Side-chain substitutions in a minibinder against a Roseateles acetyltransferase

The target was a GNAT family acetyltransferase from Roseateles, possibly one domain of the full protein.

Target sequence: MQALLQHGPAAARPLGRGLGLHIAPLRPQDADALQRFVRGLSAHARYMRFQYGLRELSPTLLSRLTQIDQQDHVALAAWGGDEGRQLVADARYVRQGSSSDAEFALVVADDWQGQGLAHELLGRLMAHARRQGLKRLLGEVLWGNHAMLAMTRRLGGRLVVQAGHTSVVQVQFEL

Starting binder sequence: MKKFKFRNRVILNKDGEIILKIRQYEDKGRYYVSIIRDNEIEGLFSEDEYPEVLEFLEKEVKDYIEVEE

Computed backbone of the complex, before any changes:
């Protein structure tokens, strides 16, 4: 992926804590780090991302989220902490079948929220999706997740309320 | 400033058609308001933005009847 390589370690910017943050594609060997990241989220953050009560990913879900082709299923990880080895955010999309649409999801660890990391990750994810020829990114965001709704709207997302549905808003990005 | 209190409401035009829906949600002890037109959120405000909500409604709705759900 040329854009991520062009924006790899040289594009790392301080986004808060004064420690270098590093954004890179999630690797299959990052499964343990992803599980630690999920376990470390607040119950609120986990619920906002997964929409049900869980404390950690099942082995099946962990495999689905880490053993990915980085083509139809793309994931970006942000790394921080004292040694740059703590996964602090995950942003991803999955192409819907053979269509030009993909579904995205995003979560930022509680201590790194409110510092522009979600905006940066989603922007990078959209740029990658555009280069891959996708036409839309679609996401489902809980009504109570005001920060995510506001951020996606600022990035140009349309916030669509689907008839008969009561818990989520569909966010639509035209790429 | 008084806390803005919207219950779920609909705003009707003079012909009785729904032109806006208003929803209030709570997140981490804060309240926010979504204003919906044609199934799209066109206004998204926090509890600190009372004047902005009123200004939005006055700009977007000229001749309306408010109905409490």
């Amino acid at each position: 992926m040329q854009a991520l390589l062009q924006h790899g370690p040289a594009a790392a910017r301080p986004l808060g804590r004064g420690l270098g943050l590093h954004i890179a594609p999630l690797r299959p060997q990052d499964a343990d780090a992803l599980q630690r990241f999920v376990r470390g989220l607040s119950a609120h953050a986990r619920y906002m991302r997964f929409q049900y009560g869980l404390r950690e990913l099942s082995p099946t879900l962990l495999s689905r989220l880490t053993q990915i082709d980085q083509q139809d299923h793309v994931a970006l990880a942000a790394w921080g902490g004292d040694e740059g080895r703590q996964l602090v955010a995950d942003a991803r999309y999955v192409r819907q079948g053979s269509s030009s649409d993909a579904e995205f999801a995003l979560v930022v660890a509680d201590d790194w929220q409110g510092q522009g990391l979600a905006h940066e990750l989603l922007g990078r994810l959209m740029a990658h999706a555009r280069r891959q020829g996708l036409k839309r990114l679609l996401g489902e965001v809980l009504w109570g997740n005001h920060a995510m709704l506001a951020m996606t709207r600022r990035l140009g997302g349309r916030l669509v309320v689907q008839a008969g549905h009561t818990s989520v808003v569909q966010v639509q990005f035209e790429l | 400033m008084k806390k803005f209190k919207f219950r779920n409401r609909v705003i009707l035009n003079k012909d009785g058609e729904i032109i806006l829906k208003i929803r209030q949600y709570e997140d981490k002890g804060r309240y926010y308001v979504s204003i919906i037109r044609d199934n799209e959120i066109e206004g998204l405000f926090s509890e600190d933005e009372y004047p902005e909500v009123l200004e939005f409604l006055e700009k977007e709705v000229k001749d309306y009847i408010e109905v409490e759900e």

All structures and outcomes here were computed, and none was confirmed by experiment.

1. The first variant carried F45E. Phe45, on the binder's fourth strand, only grazed the target's His146. Predicted binding was sharply reduced, and the starting design stayed in place. No reliable binding arrangement emerged. So faint a contact hardly explains the loss; the phenylalanine may have supported the binder's own fold, a job that a charged glutamate does poorly.

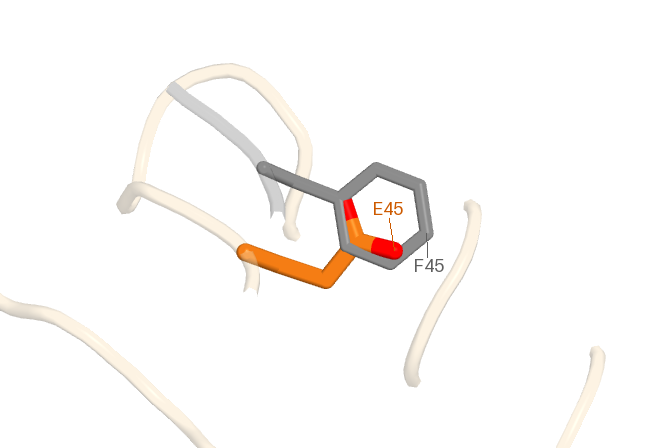
F45E is shown with no target residue near enough to draw; in the close-ups, old side chains are gray, new ones orange and target residues blue. In every panel, a dashed line is a polar contact in that particular model; a bond that most other predictions lack is treated as absent in the text.

2. N8R replaced an asparagine on the binder's first strand that had no consistent contact with the target. The substitution was predicted to weaken binding and was not kept. The variant could not be placed on the target with confidence, and the contacts offered no explanation.

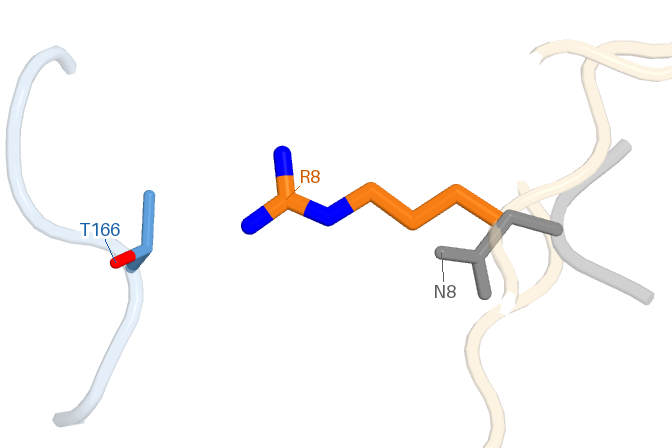
N8R is shown near the target's Thr166.

3. The next variant combined I11V+S34A+V53A. The binder's Ser34, on the third strand, lay against the target's Trp143, while Ile11 on the first strand and Val53 in the helix had no lasting target contact. Predicted binding was improved, making this the best design so far. Ala34 still met Trp143, and the other two positions stayed out of contact. The binder's Tyr25 gained contact with the target's Leu149, and its Asp27 exchanged a hydrogen bond to the target's His44 for one to the backbone of His146. A methyl group plausibly suits a tryptophan face better than a hydroxyl, but no substitution was tested alone.

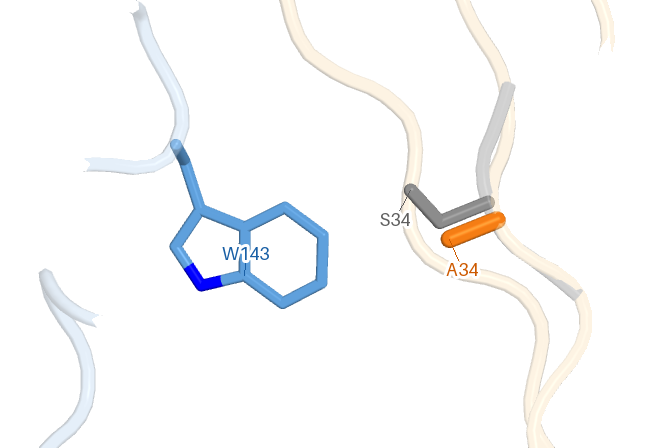
S34A is shown with the target's Trp143.

4. K28P+L44Q altered two contacting binder residues. Lys28, in a loop, rested on the target's His44, and Leu44, on the fourth strand, nestled against the target's helical His146, Leu149 and Ala150. The pair was predicted to weaken binding greatly and was discarded. No dependable complex was obtained. Glutamine would bring a polar amide into a largely nonpolar patch, and proline could distort the loop; either might have been responsible.

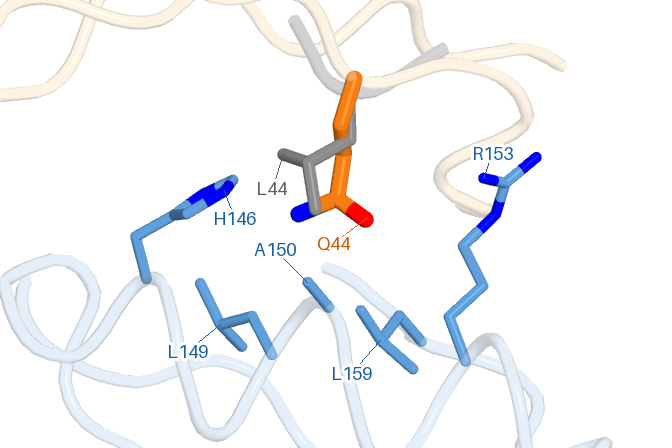
L44Q is shown with the target's His146, Leu149, Ala150, Arg153 and Leu159.

5. Y25L+N39A+E42L came next. The binder's Tyr25, on the second strand, touched the target's Trp143, His146 and Leu149 and hydrogen-bonded to His146. Its Asn39 paired backbone to backbone with the target's Val161, and its Glu42 made a backbone hydrogen bond to the target's Arg153. Predicted binding was greatly reduced, so the variant was dropped. Its position on the target was uncertain. Backbone bonds can survive a change of side chain, whereas leucine cannot replace tyrosine's ring or hydroxyl, making Y25L a reasonable but unproven suspect.

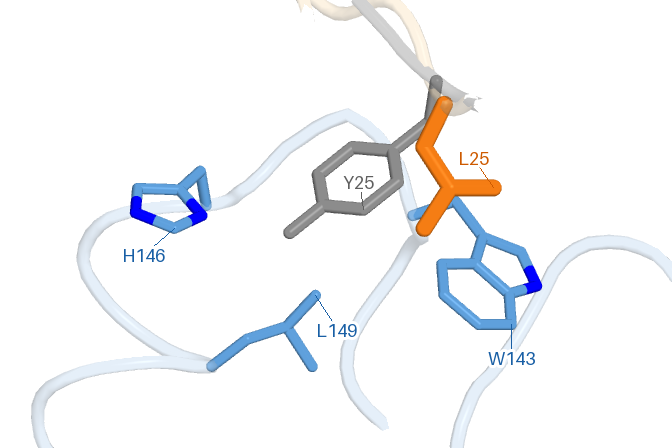
Y25L, with the variant overlaid on the earlier design's pose, is shown with the target's Trp143, His146 and Leu149.

6. In R23L+E40D, the binder's Arg23, on the second strand, had leaned on the target's Trp143 and hydrogen-bonded to the backbone of Thr166. Its Glu40, on the fourth strand, had formed a salt bridge with the target's Arg158. Predicted binding was reduced by a wide margin, and neither substitution was retained. The variant found no convincing fit. Aspartate keeps the charge but is one carbon shorter, so it may have reached Arg158 poorly, although R23L could also have contributed.

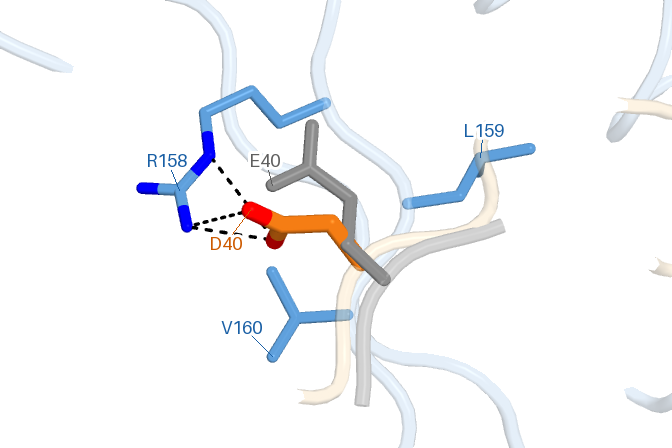
E40D is shown with the target's Arg158, Leu159 and Val160.

7. Y32Q+I41W changed the binder's Tyr32, which lay on the target's His146 from the third strand, and its Ile41, on the fourth. Ile41 sat among the target's Trp143, Leu159, Val161 and Val169 and paired with the backbone of Leu159. This variant was predicted to weaken binding severely and was set aside. No trustworthy arrangement remained to inspect. Tryptophan was probably too large for the hydrophobic pocket, and glutamine removed a ring from beside His146, but their effects could not be separated.

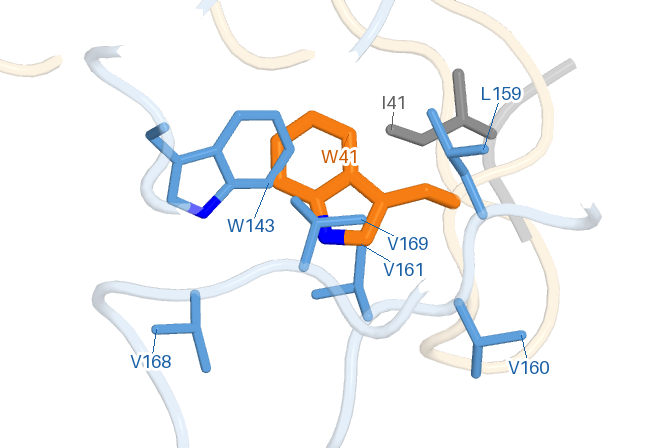
I41W, with the variant superimposed on the earlier design's pose, is shown with the target's Trp143, Leu159, Val160, Val161, Val168 and Val169.

8. I36F stood alone. The binder's Ile36, on the third strand, brushed the target's Val161. Predicted binding was reduced, and isoleucine stayed. Phe36 touched Val161 just as lightly, so the ring added bulk without useful contact. A beta-branched side chain, which favors strand geometry, may have fitted this position better.

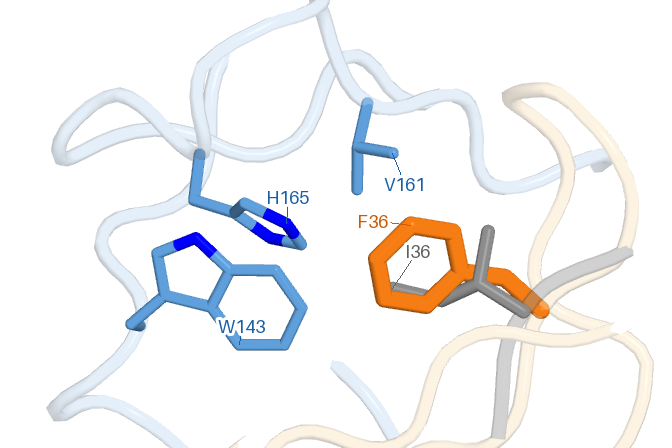
I36F is shown with the target's Trp143, Val161 and His165.

9. E42I replaced the fourth-strand glutamate whose backbone hydrogen-bonded to the target's Arg153. The substitution was predicted to strengthen binding and entered the best design so far. Ile42 kept that bond and gained no contact. Losing a negative charge near an arginine might seem costly, but this interaction ran through the binder's backbone. Isoleucine may have steadied the strand that presented it.

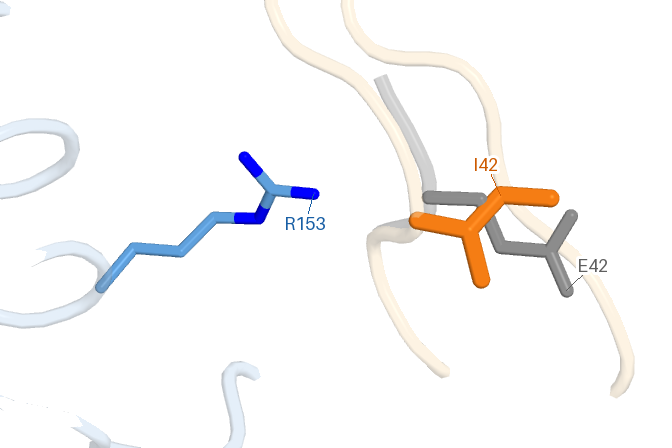
E42I is shown with the target's Arg153.

10. N8R+K28R revisited two binder positions: Asn8, still without a regular target contact, and Lys28, against the target's His44. Predicted binding was improved, and both arginines were carried forward. Arg8 made no steady contact, Arg28 stayed on His44, and the binder's Glu40 picked up packing against the target's Arg158. Arginine's flat guanidinium group may suit a histidine ring. Because N8R alone had reduced predicted binding, K28R was the tempting explanation, but the surrounding sequence had also changed since then.

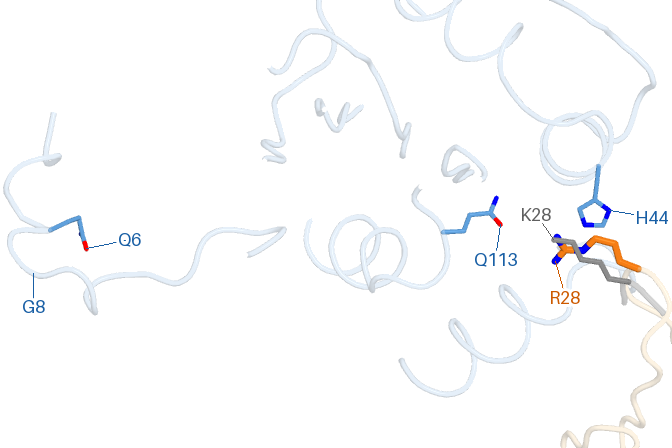
K28R is shown with the target's Gln6, Gly8, His44 and Gln113.

11. E26K reversed a charge on the binder's second strand, where Glu26 skimmed the target's Trp143 and Gly144. Predicted binding was essentially unchanged, and the substitution was not adopted. Lys26 made the same marginal contacts. Neighboring side chains on a strand point in opposite directions, so this one probably faced away from the surface that the binder's Tyr25 and Asp27 engaged.

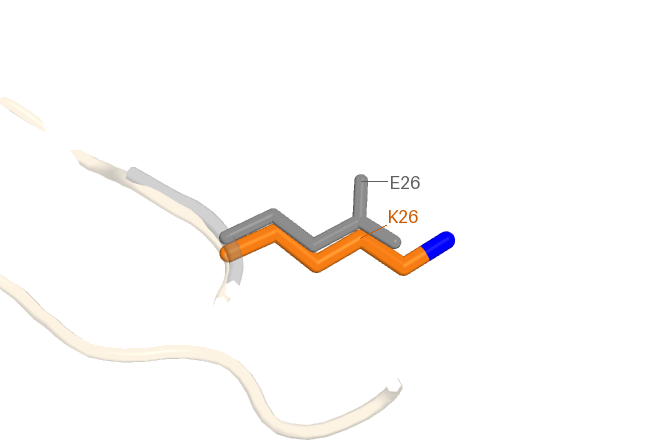
E26K is shown with no target residue close enough to appear.

12. E26D+E40Y paired a change at the binder's peripheral Glu26 with one at Glu40, the salt-bridge partner of the target's Arg158. The combination was predicted to weaken binding and was not kept. Asp26 remained marginal, while Tyr40 lay on the target's Arg158 and Val160 without the salt bridge. Since position 26 had tolerated a charge reversal, the lost ion pair was the likelier cause, and extra packing apparently did not compensate.

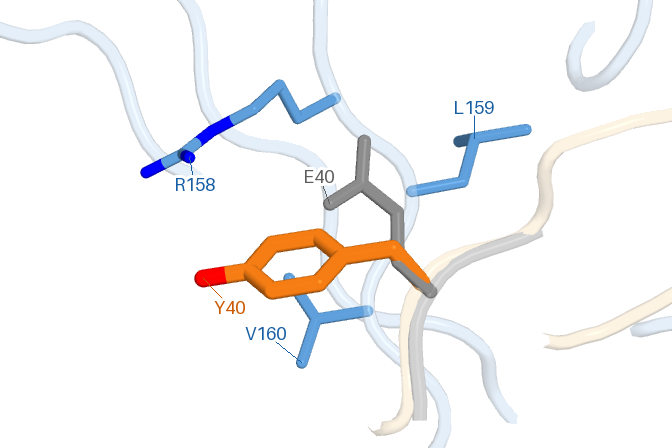
E40Y is shown with the target's Arg158, Leu159 and Val160.

13. Y32F+G43D removed the hydroxyl from the binder's Tyr32, beside the target's His146, and added an acidic side chain at its Gly43, which scarcely met the target's Arg153. Predicted binding was reduced, leaving the best design so far in place. Phe32 still lay on His146, and Asp43 formed no salt bridge with Arg153. The contacts did not explain the decline, though aspartate is generally a poor strand former.

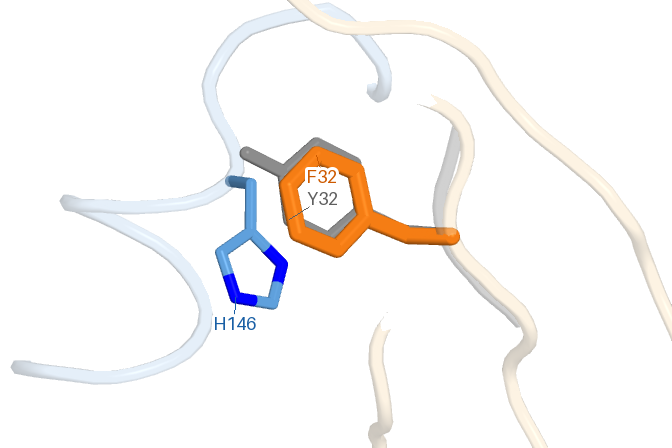
Y32F is shown with the target's His146.

14. E26I+I36Y+I42V involved the binder's Glu26, at the fringe of the target's Trp143 and Gly144, its Ile36, against the target's Val161, and its Ile42, backbone-bonded to the target's Arg153. Predicted binding was drastically reduced, and all three were discarded. The complex could not be modelled with confidence. Together with I36F, this suggested that position 36 accommodated rings poorly, although the other substitutions may have deepened the loss.

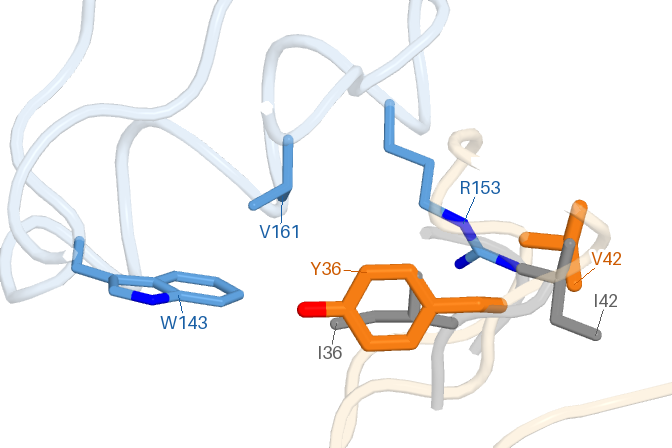
I36Y+I42V is shown with the target's Trp143, Arg153 and Val161.

15. R23N+Y32H+I42V changed the binder residues that met the target at Trp143 and Thr166, at His146, and at Arg153, respectively. The variant was predicted to weaken binding and was passed over. Asn23 still touched Trp143 but lost the bond to Thr166, while His32 and Val42 preserved their predecessors' contacts. The binder's Ser46 gained a hydrogen bond to the target's His146, and its Leu44 regained contact with the target's Ala150. The smaller side chains may have fitted less snugly, but no single cause stood out.

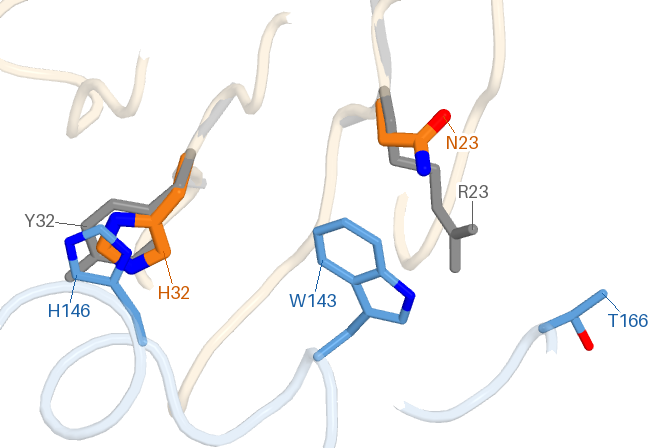
R23N+Y32H is shown with the target's Trp143, His146 and Thr166.

16. K5I+R23A changed the binder's Lys5, in the N-terminal loop and without a stable target contact, and its Arg23, which engaged the target's Trp143 and Thr166. Predicted binding was improved, and both were kept. Ile5 now lay against Trp143, which Ala23 only grazed. The binder's Met1 reached the target's Ser167, and its Lys2 touched and made a backbone hydrogen bond to the target's Tyr47. Trimming the arginine may have made room for the isoleucine and let the N-terminus settle. The Thr166 bond was evidently dispensable here, so its loss alone need not explain the earlier results at position 23.

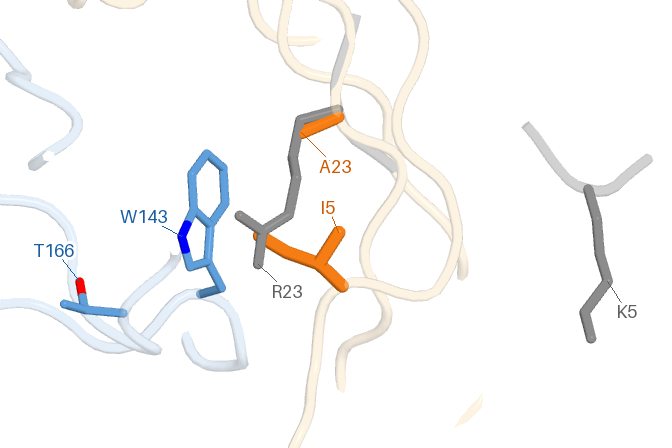
K5I+R23A is shown with the target's Trp143 and Thr166.

That variant was the best overall. It carried K5I+N8R+I11V+R23A+K28R+S34A+E42I+V53A, and its confidently modelled interface was predicted to bind far more strongly than that of the starting design.

Final binder sequence: MKKFIFRRRVVLNKDGEIILKIAQYEDRGRYYVAIIRDNEIIGLFSEDEYPEALEFLEKEVKDYIEVEE

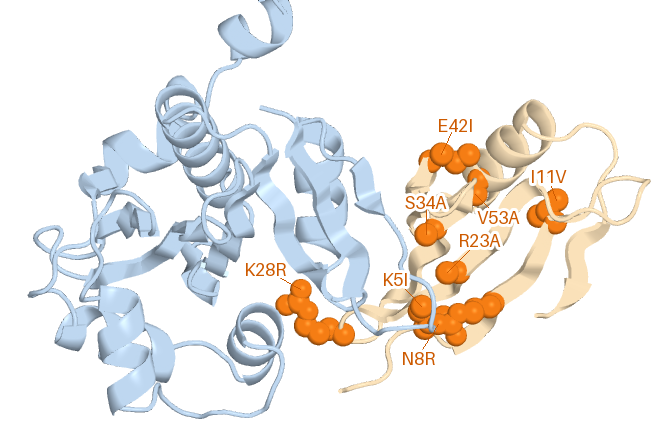
The final complex is shown with the target in pale blue, the binder in pale orange and side chains that differ from the start as orange spheres.

The predictions favored a binder that surrounded the target's Trp143 with nonpolar surface, supplied by Phe4, Ile5, Tyr25, Ala34 and Ile41. The binder's Phe4 also reached the target's Tyr47, Met48 and Leu142. On the target helix bearing His146 and Leu149, the preferred binder residues were tyrosines at 25 and 32, aspartate at 27 and leucine at 44. Along the target's strand edge, the predictions favored backbone pairing from the binder's Asn39 and Ile41, a full-length glutamate at 40 for the target's Arg158, and isoleucines at 36 and 42. The binder's Arg8 and Arg28 ended up hydrogen-bonded to the target's His165 and His44, respectively.

The predictions disfavored glutamate at binder position 45 and an aromatic ring at 36. Less certainly, because these came in combinations, they argued against extra bulk at 41, a polar side chain at 44, proline at 28, aspartate at 43, and replacing Tyr25, Tyr32 or Glu40.